# Mutating an antibody Fv against an Enterococcus DUF7006 protein

The target, a DUF7006 family protein from Enterococcus casseliflavus: MIEIVNNDVFDNAEAYFEYFDKKCVELGKYERNYKVVEEIKKICGEMLEAINAITPDTFFNSVSKILGYDARLQILIEMANEFPMLSSEQVIELSRKEYKSYSKELCGYFLKDVVPHSLYFSVN

The starting heavy and light variable domains: VH: DVQLQESGPSLVKPSQTLSLTCSVTGDSITSRAWSWIRKFPGNRLEYMGYVLRSGIPFYNPSLKSRISITRDTSKNQYYLDLNSVTTEDTATYYCANLSLEYWGQGTLVTVSA VL: DIVLTQSPATLSVTPGNSVSLSCRASQSVDNALHWYQQKSHESPRLLIKAANTLDSGIPSRFSGSGSGTDFTLSINSVETEDFGMYFCQQLNDRPFTFGGGTKLEIK

Predicted structure:
Amino acid sequence: MIEIVNNDVFDNAEAYFEYFDKKCVELGKYERNYKVVEEIKKICGEMLEAINAITPDTFFNSVSKILGYDARLQILIEMANEFPMLSSEQVIELSRKEYKSYSKELCGYFLKDVVPHSLYFSVN
Amino acid sequence: DVQLQESGPSLVKPSQTLSLTCSVTGDSITSRAWSWIRKFPGNRLEYMGYVLRSGIPFYNPSLKSRISITRDTSKNQYYLDLNSVTTEDTATYYCANLSLEYWGQGTLVTVSA
Amino acid sequence: DIVLTQSPATLSVTPGNSVSLSCRASQSVDNALHWYQQKSHESPRLLIKAANTLDSGIPSRFSGSGSGTDFTLSINSVETEDFGMYFCQQLNDRPFTFGGGTKLEIK
Repeated sequence: MIEIVNNDVFDNAEAYFEYFDKKCVELGKYERNYKVVEEIKKICGEMLEAINAITPDTFFNSVSKILGYDARLQILIEMANEFPMLSSEQVIELSRKEYKSYSKELCGYFLKDVVPHSLYFSVN
Repeated sequence: DVQLQESGPSLVKPSQTLSLTCSVTGDSITSRAWSWIRKFPGNRLEYMGYVLRSGIPFYNPSLKSRISITRDTSKNQYYLDLNSVTTEDTATYYCANLSLEYWGQGTLVTVSA
Repeated sequence: DIVLTQSPATLSVTPGNSVSLSCRASQSVDNALHWYQQKSHESPRLLIKAANTLDSGIPSRFSGSGSGTDFTLSINSVETEDFGMYFCQQLNDRPFTFGGGTKLEIK
């Protein structure tokens, strides 16, 4: 199982996406962050599509996708906040590398210990 | 105003685990990513690794089998554990934020029999 | 790992003169390069962010230039408090490596 990267607790989906709307407003105060804001909105849209596509047959895969999107969003925002001196392109690339390392490490643990009973997950 | 302070032993024996604490004031440790850096004799700096806000770490591949970076949010502290040390691990250890804008004062750790 | 090569290793200068310190990267780091000063018994101090942006409170006699693989830190009219070690660091790819440093000392 992929764990949620952010430990924040949200009352509902509306509060969850409102959190990212607020982050987009904060980041969007600076032009250098505009592509980061666009990337956040894109990932949120893809996450919403995955949520709306949940069926009993797709439940486990859909939950895994949603957890992956959450991790991508949190890492992207974190990199943007820690590196305000870097361009949006550099921040997005750093966040993708960070997420790729995270997903490979998690998959490695699952392969060793839980593969017969768990979903294998790879992120490129 | 973010401030960082390293604490821990100044002397560690070979094969033991080096354990350091960074105490953070002026900010919550869950609001930033935090890192460990060391400076060897001869002025060589090494970025050892960091822990993200989520608690997920990154470790320099040169150290990955020996290093652990963890945190305790209730104490607003994060930690370095470096296993199986040798005299080559003698260095001044610094805590800092991820982008190295804020640094602790540094603590010299000597690894000696 | 991206290797940063700083030159010269030691630079002797009379206060009042100007100097330039070099940092070369083994591959492009775009503008993701910082410069630090470290005086004896002190922690590193951030001087220059993203190749050419002075950090808050840094005197204007410091400047940075370059992009890609070749970077320069310039100090116009060196003052006695400027002596110490200078390091470059790249933030383009993990691990965020440092250069070997340049020691600036009184001539």

The site is largely helical. Heavy-chain loops meet target E78, E82 and E98, while the light chain reaches F83, M85, Q90 and K97. Numbering is sequential along each chain. Every structure and binding outcome here comes from computation, not experiment. Each mutant is built on, and compared with, the best design so far: the incumbent.

Mutant 1. Light-chain T53I is predicted to gain affinity. The threonine has no steady contact, whereas isoleucine grazes target M85, plausibly extending the nonpolar cover around it. Heavy-chain S99 also gains a backbone hydrogen bond to target E82. The mutation is kept.

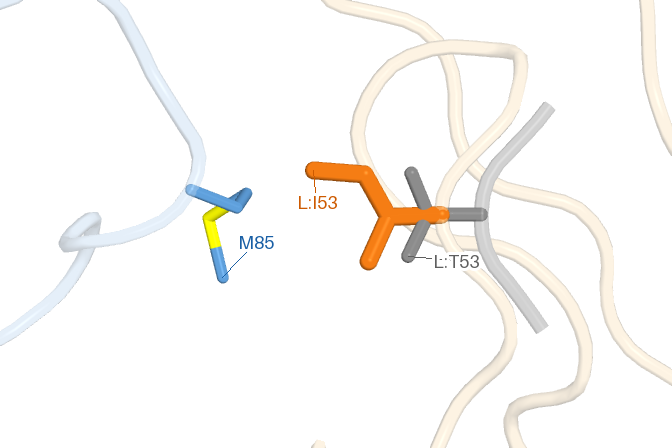
Light-chain T53I beside target M85, with the old side chain gray, the new one orange and target residues blue. These views use one predicted model apiece and draw its polar contacts as dashes; the text counts only contacts that most of the models share.

Mutant 2. Heavy-chain L98A with light-chain N31G/N92H/D93E is very harmful to predicted binding, and is dropped. No reliable pose emerges. In the incumbent, heavy-chain L98 rests against target M79, E82 and F83, and light-chain N31 hydrogen-bonds to target Q90. Trimming both may remove that support, though the mutations are not tested separately.

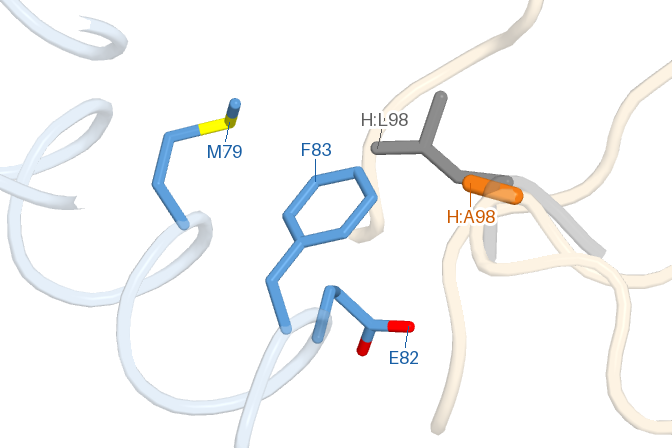
Heavy-chain L98A with target M79, E82 and F83.

Mutant 3. Light-chain D30R/L91I/R94T is predicted to be a better binder, and becomes the incumbent. R30 forms a salt bridge with target E93, which aspartate could not, and I91 adds target L86 to the existing F83 contact. T94 loses arginine's salt bridge to target E98 and its bonds to K97 and S101, but hydrogen-bonds to E98. The new contacts seem to outweigh these losses.

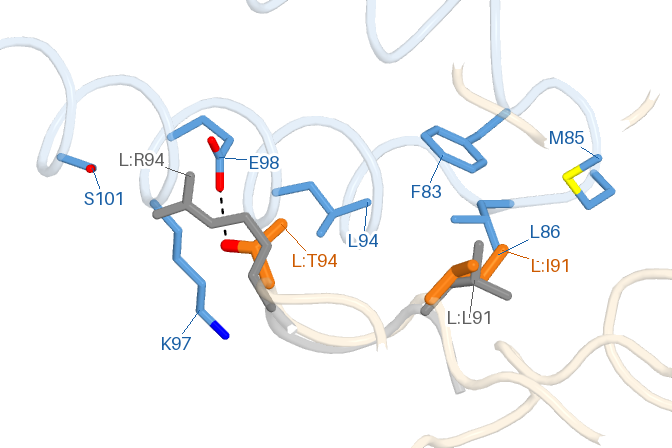
Light-chain R94T and L91I among target F83, L86, K97, E98 and S101.

Mutant 4. Heavy-chain A33K/F58M with light-chain I91V/N92I is expected to make the antibody far less potent at binding, and is discarded. The complex cannot be modelled with confidence. Lysine may crowd heavy-chain position 33, while methionine removes a ring lying against target I75, E98 and Y102. The cause remains unresolved.

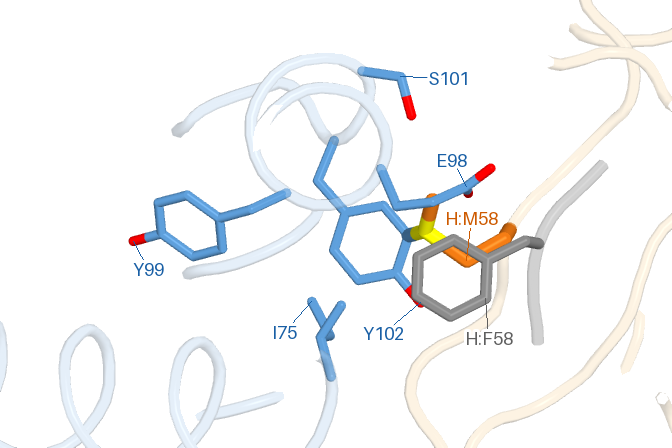
Heavy-chain F58M near target I75, E98 and Y102.

Mutant 5. The predicted effect of heavy-chain A33G/Y50F/R53Q/P57T is positive, and all four carry forward. G33 makes a backbone hydrogen bond to target E82, though heavy-chain N97 and S99 lose their bonds to it. F50 gives up tyrosine's bond to target E98 but keeps its packing, and T57 makes only glancing contacts. Q53 sheds both a salt bridge to target E78 and a like-charge approach to K23, while neighboring heavy-chain S54 gains hydrogen bonds to E78. Neutral donors may therefore serve this glutamate well enough.

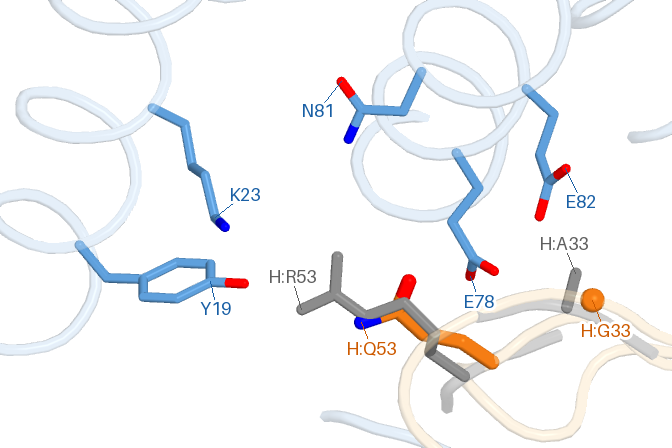
Heavy-chain R53Q and A33G with target K23, E78 and E82.

Mutant 6. Heavy-chain T57I/L98R with light-chain N31P is predicted to lose much affinity, and is rejected. No dependable pose is found. Arginine puts a charge where leucine meets target F83, and proline cannot reproduce asparagine's bond to target Q90. Either could contribute.

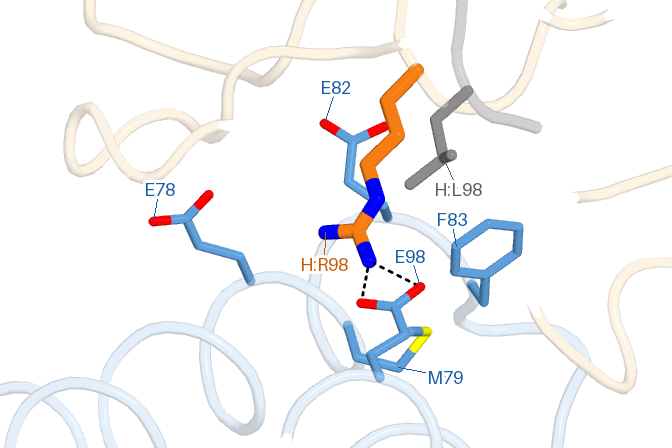
Heavy-chain L98R with target E82, F83 and nearby residues.

Mutant 7. For modelled binding, light-chain A50D/T94D/F96L is severely harmful, so the incumbent stays. Without a trustworthy pose, only the old contacts offer clues: A50 lies against target M85, and F96 against target F83 and L94. Adding acids and removing a ring probably suits these nonpolar surfaces poorly.

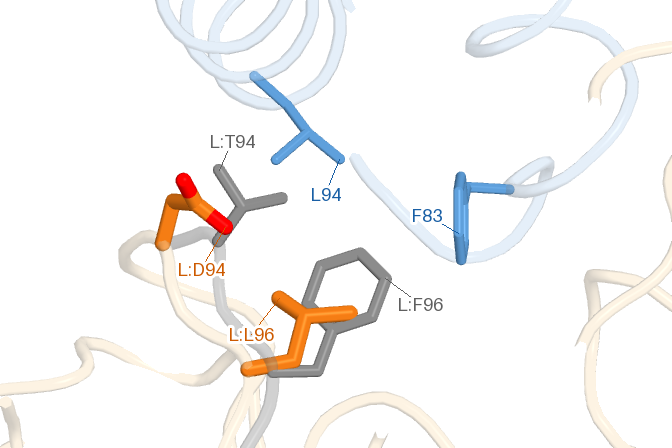
Light-chain T94D and F96L, laid onto the earlier design's pose, with target F83 and L94.

Mutant 8. Heavy-chain L100G with light-chain V29I/A50G ranks as a better binder in the model, and is adopted. Heavy-chain position 100 has no steady contact before or after. In the light chain, I29 brushes target Q90 and G50 loosens contact with target M85, while R30 now leans on Q90 and N31 bonds to the M85 backbone. The loop may settle closer, but no single mutation can take the credit.

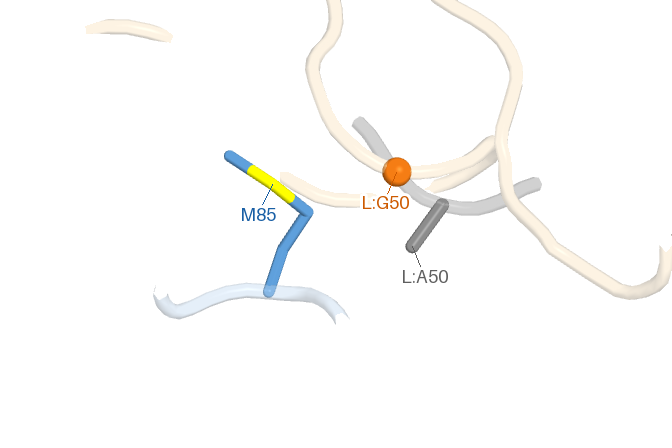
Light-chain A50G beside target M85.

Mutant 9. Heavy-chain Q53L/G55R/L98T with light-chain R30Y is expected to bind far less potently, and is set aside. Heavy-chain L53 preserves the contacts with target E78, and R55 only skims target N7. The likelier costs lie elsewhere: heavy-chain T98 hardly reaches target E82 and F83, and light-chain Y30 forfeits the salt bridge to target E93.

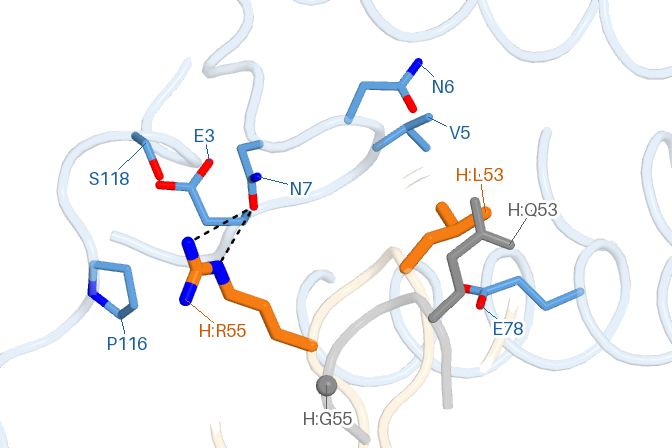
Heavy-chain Q53L and G55R with target N7, E78 and surrounding residues.

Mutant 10. The computed effect of heavy-chain T30I with light-chain N31Q/I91N/D93E is strongly negative, and none is retained. The pose is uncertain. Light-chain N91 brings a polar group to a position facing target F83 and L86, while the longer Q31 and E93 may misalign bonds to target Q90 and K97.

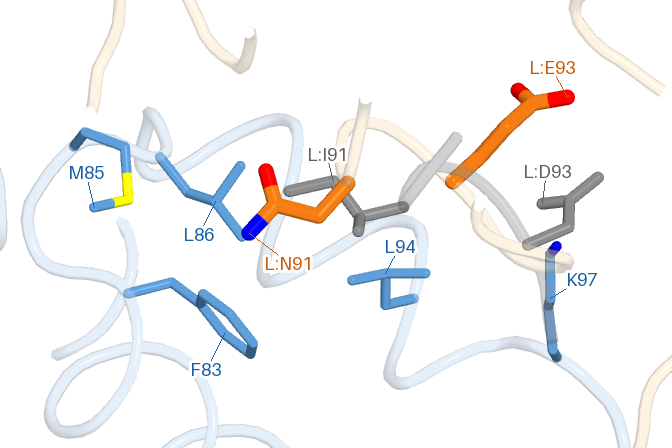
Light-chain I91N and D93E near target F83, L86 and K97.

Mutant 11. Light-chain G50E is predicted to lose a great deal of affinity, and glycine stays. This mutation alone leaves no credible pose. The position adjoins target M85, where a larger, charged side chain probably lacks room or a partner. The earlier mutant carrying aspartate here fits that reading.

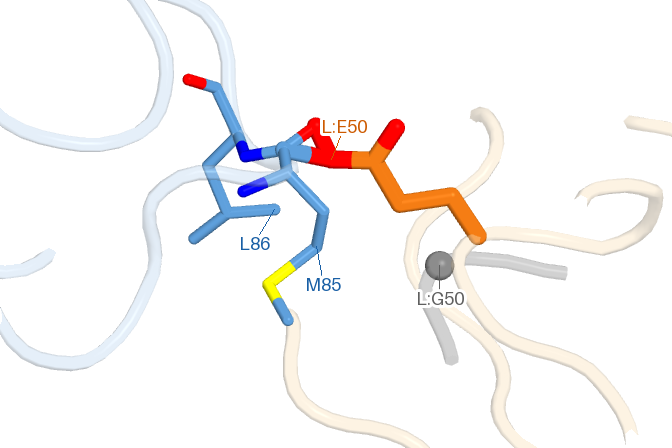
Light-chain G50E beside target M85 and L86.

Mutant 12. Heavy-chain S54L is harmful to predicted binding, and is not kept. Leucine still lies against target Q74, but both the backbone and side-chain hydrogen bonds to target E78 disappear. Heavy-chain G33 picks up a bond to E78, apparently too little to replace them.

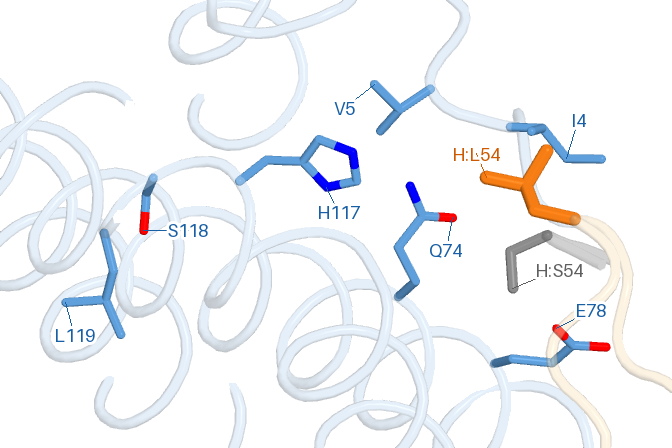
Heavy-chain S54L with target Q74 and E78.

Mutant 13. Heavy-chain G33F/S54L with light-chain I29L is modelled as a much worse binder, leaving the incumbent in place. Heavy-chain L54 again loses the bonds to target E78, and F33 trades the backbone bond to target E82 for packing on E78 and M79. Light-chain L29 still only grazes target Q90, so the bulky phenylalanine is the likelier added cost.

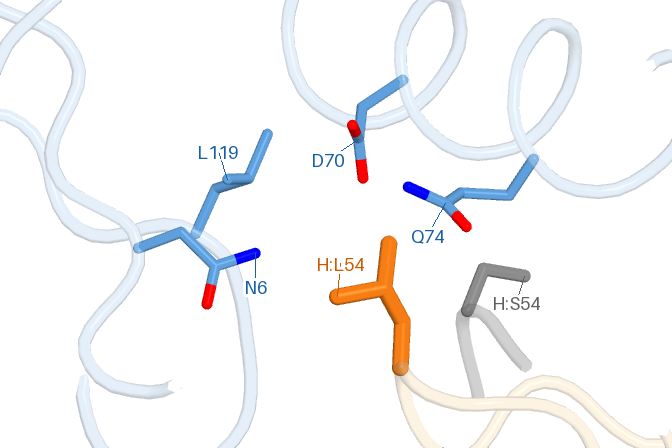
Heavy-chain S54L, with the old binder laid onto the new pose, near target D70 and Q74.

Mutant 14. Heavy-chain L52H/T57S with light-chain R30L/F96Y is predicted to make binding far weaker, and is rejected. Heavy-chain H52 gains a hydrogen bond to target E78, but S54 loses its own, and S57 remains peripheral. Light-chain L30 loses the salt bridge to target E93, while Y96 bonds to target E98 but leaves F83. The new bonds apparently fail to repay the lost contacts.

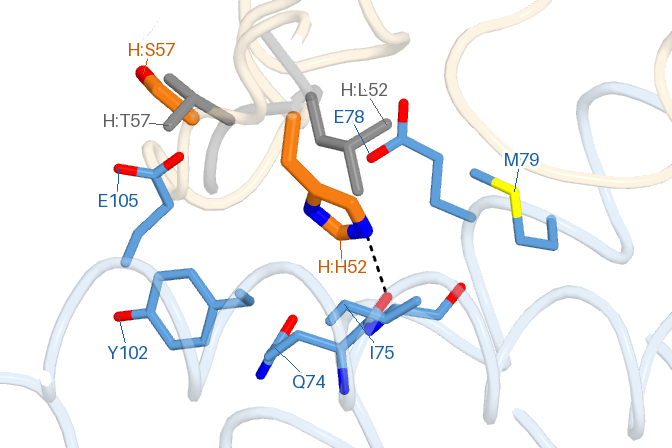
Heavy-chain L52H and T57S with target I75, E78 and Y102.

The best design is mutant 8, predicted to bind far better than the start, with a confidently modelled interface. It carries heavy-chain A33G/Y50F/R53Q/P57T/L100G and light-chain V29I/D30R/A50G/T53I/L91I/R94T.

Its sequence: VH: DVQLQESGPSLVKPSQTLSLTCSVTGDSITSRGWSWIRKFPGNRLEYMGFVLQSGITFYNPSLKSRISITRDTSKNQYYLDLNSVTTEDTATYYCANLSGEYWGQGTLVTVSA VL: DIVLTQSPATLSVTPGNSVSLSCRASQSIRNALHWYQQKSHESPRLLIKGANILDSGIPSRFSGSGSGTDFTLSINSVETEDFGMYFCQQINDTPFTFGGGTKLEIK

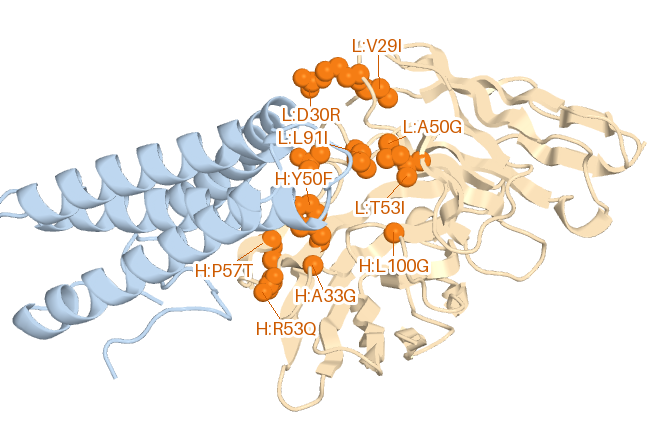
The final complex, with the target pale blue, the binder pale orange and side chains that differ from the start as orange spheres.

The predictions favor nonpolar cover for target F83, L86 and L94, supplied by heavy-chain L98 and light-chain I91 and F96. Heavy-chain F50, L52, I56 and F58 extend the packing over target A71, I75, M79, E98 and Y102, and light-chain H34 and K49 lie against target M85.

Around this packing, they favor well-placed polar partners: heavy-chain S54 and the Q53 backbone for target E78, the heavy-chain G33 backbone for target E82, and light-chain N31 for target Q90 and the M85 backbone. Light-chain R30 and D93 complement the charges of target E93 and K97.

The clearest things to avoid, each isolated by a single mutation, are glutamate at light-chain 50 and leucine in place of the serine at heavy-chain 54. More tentatively, because the evidence comes from combined mutations, the predictions disfavor bulk at heavy-chain 33, loss of the arginine at light-chain 30, and smaller or more polar residues facing target F83.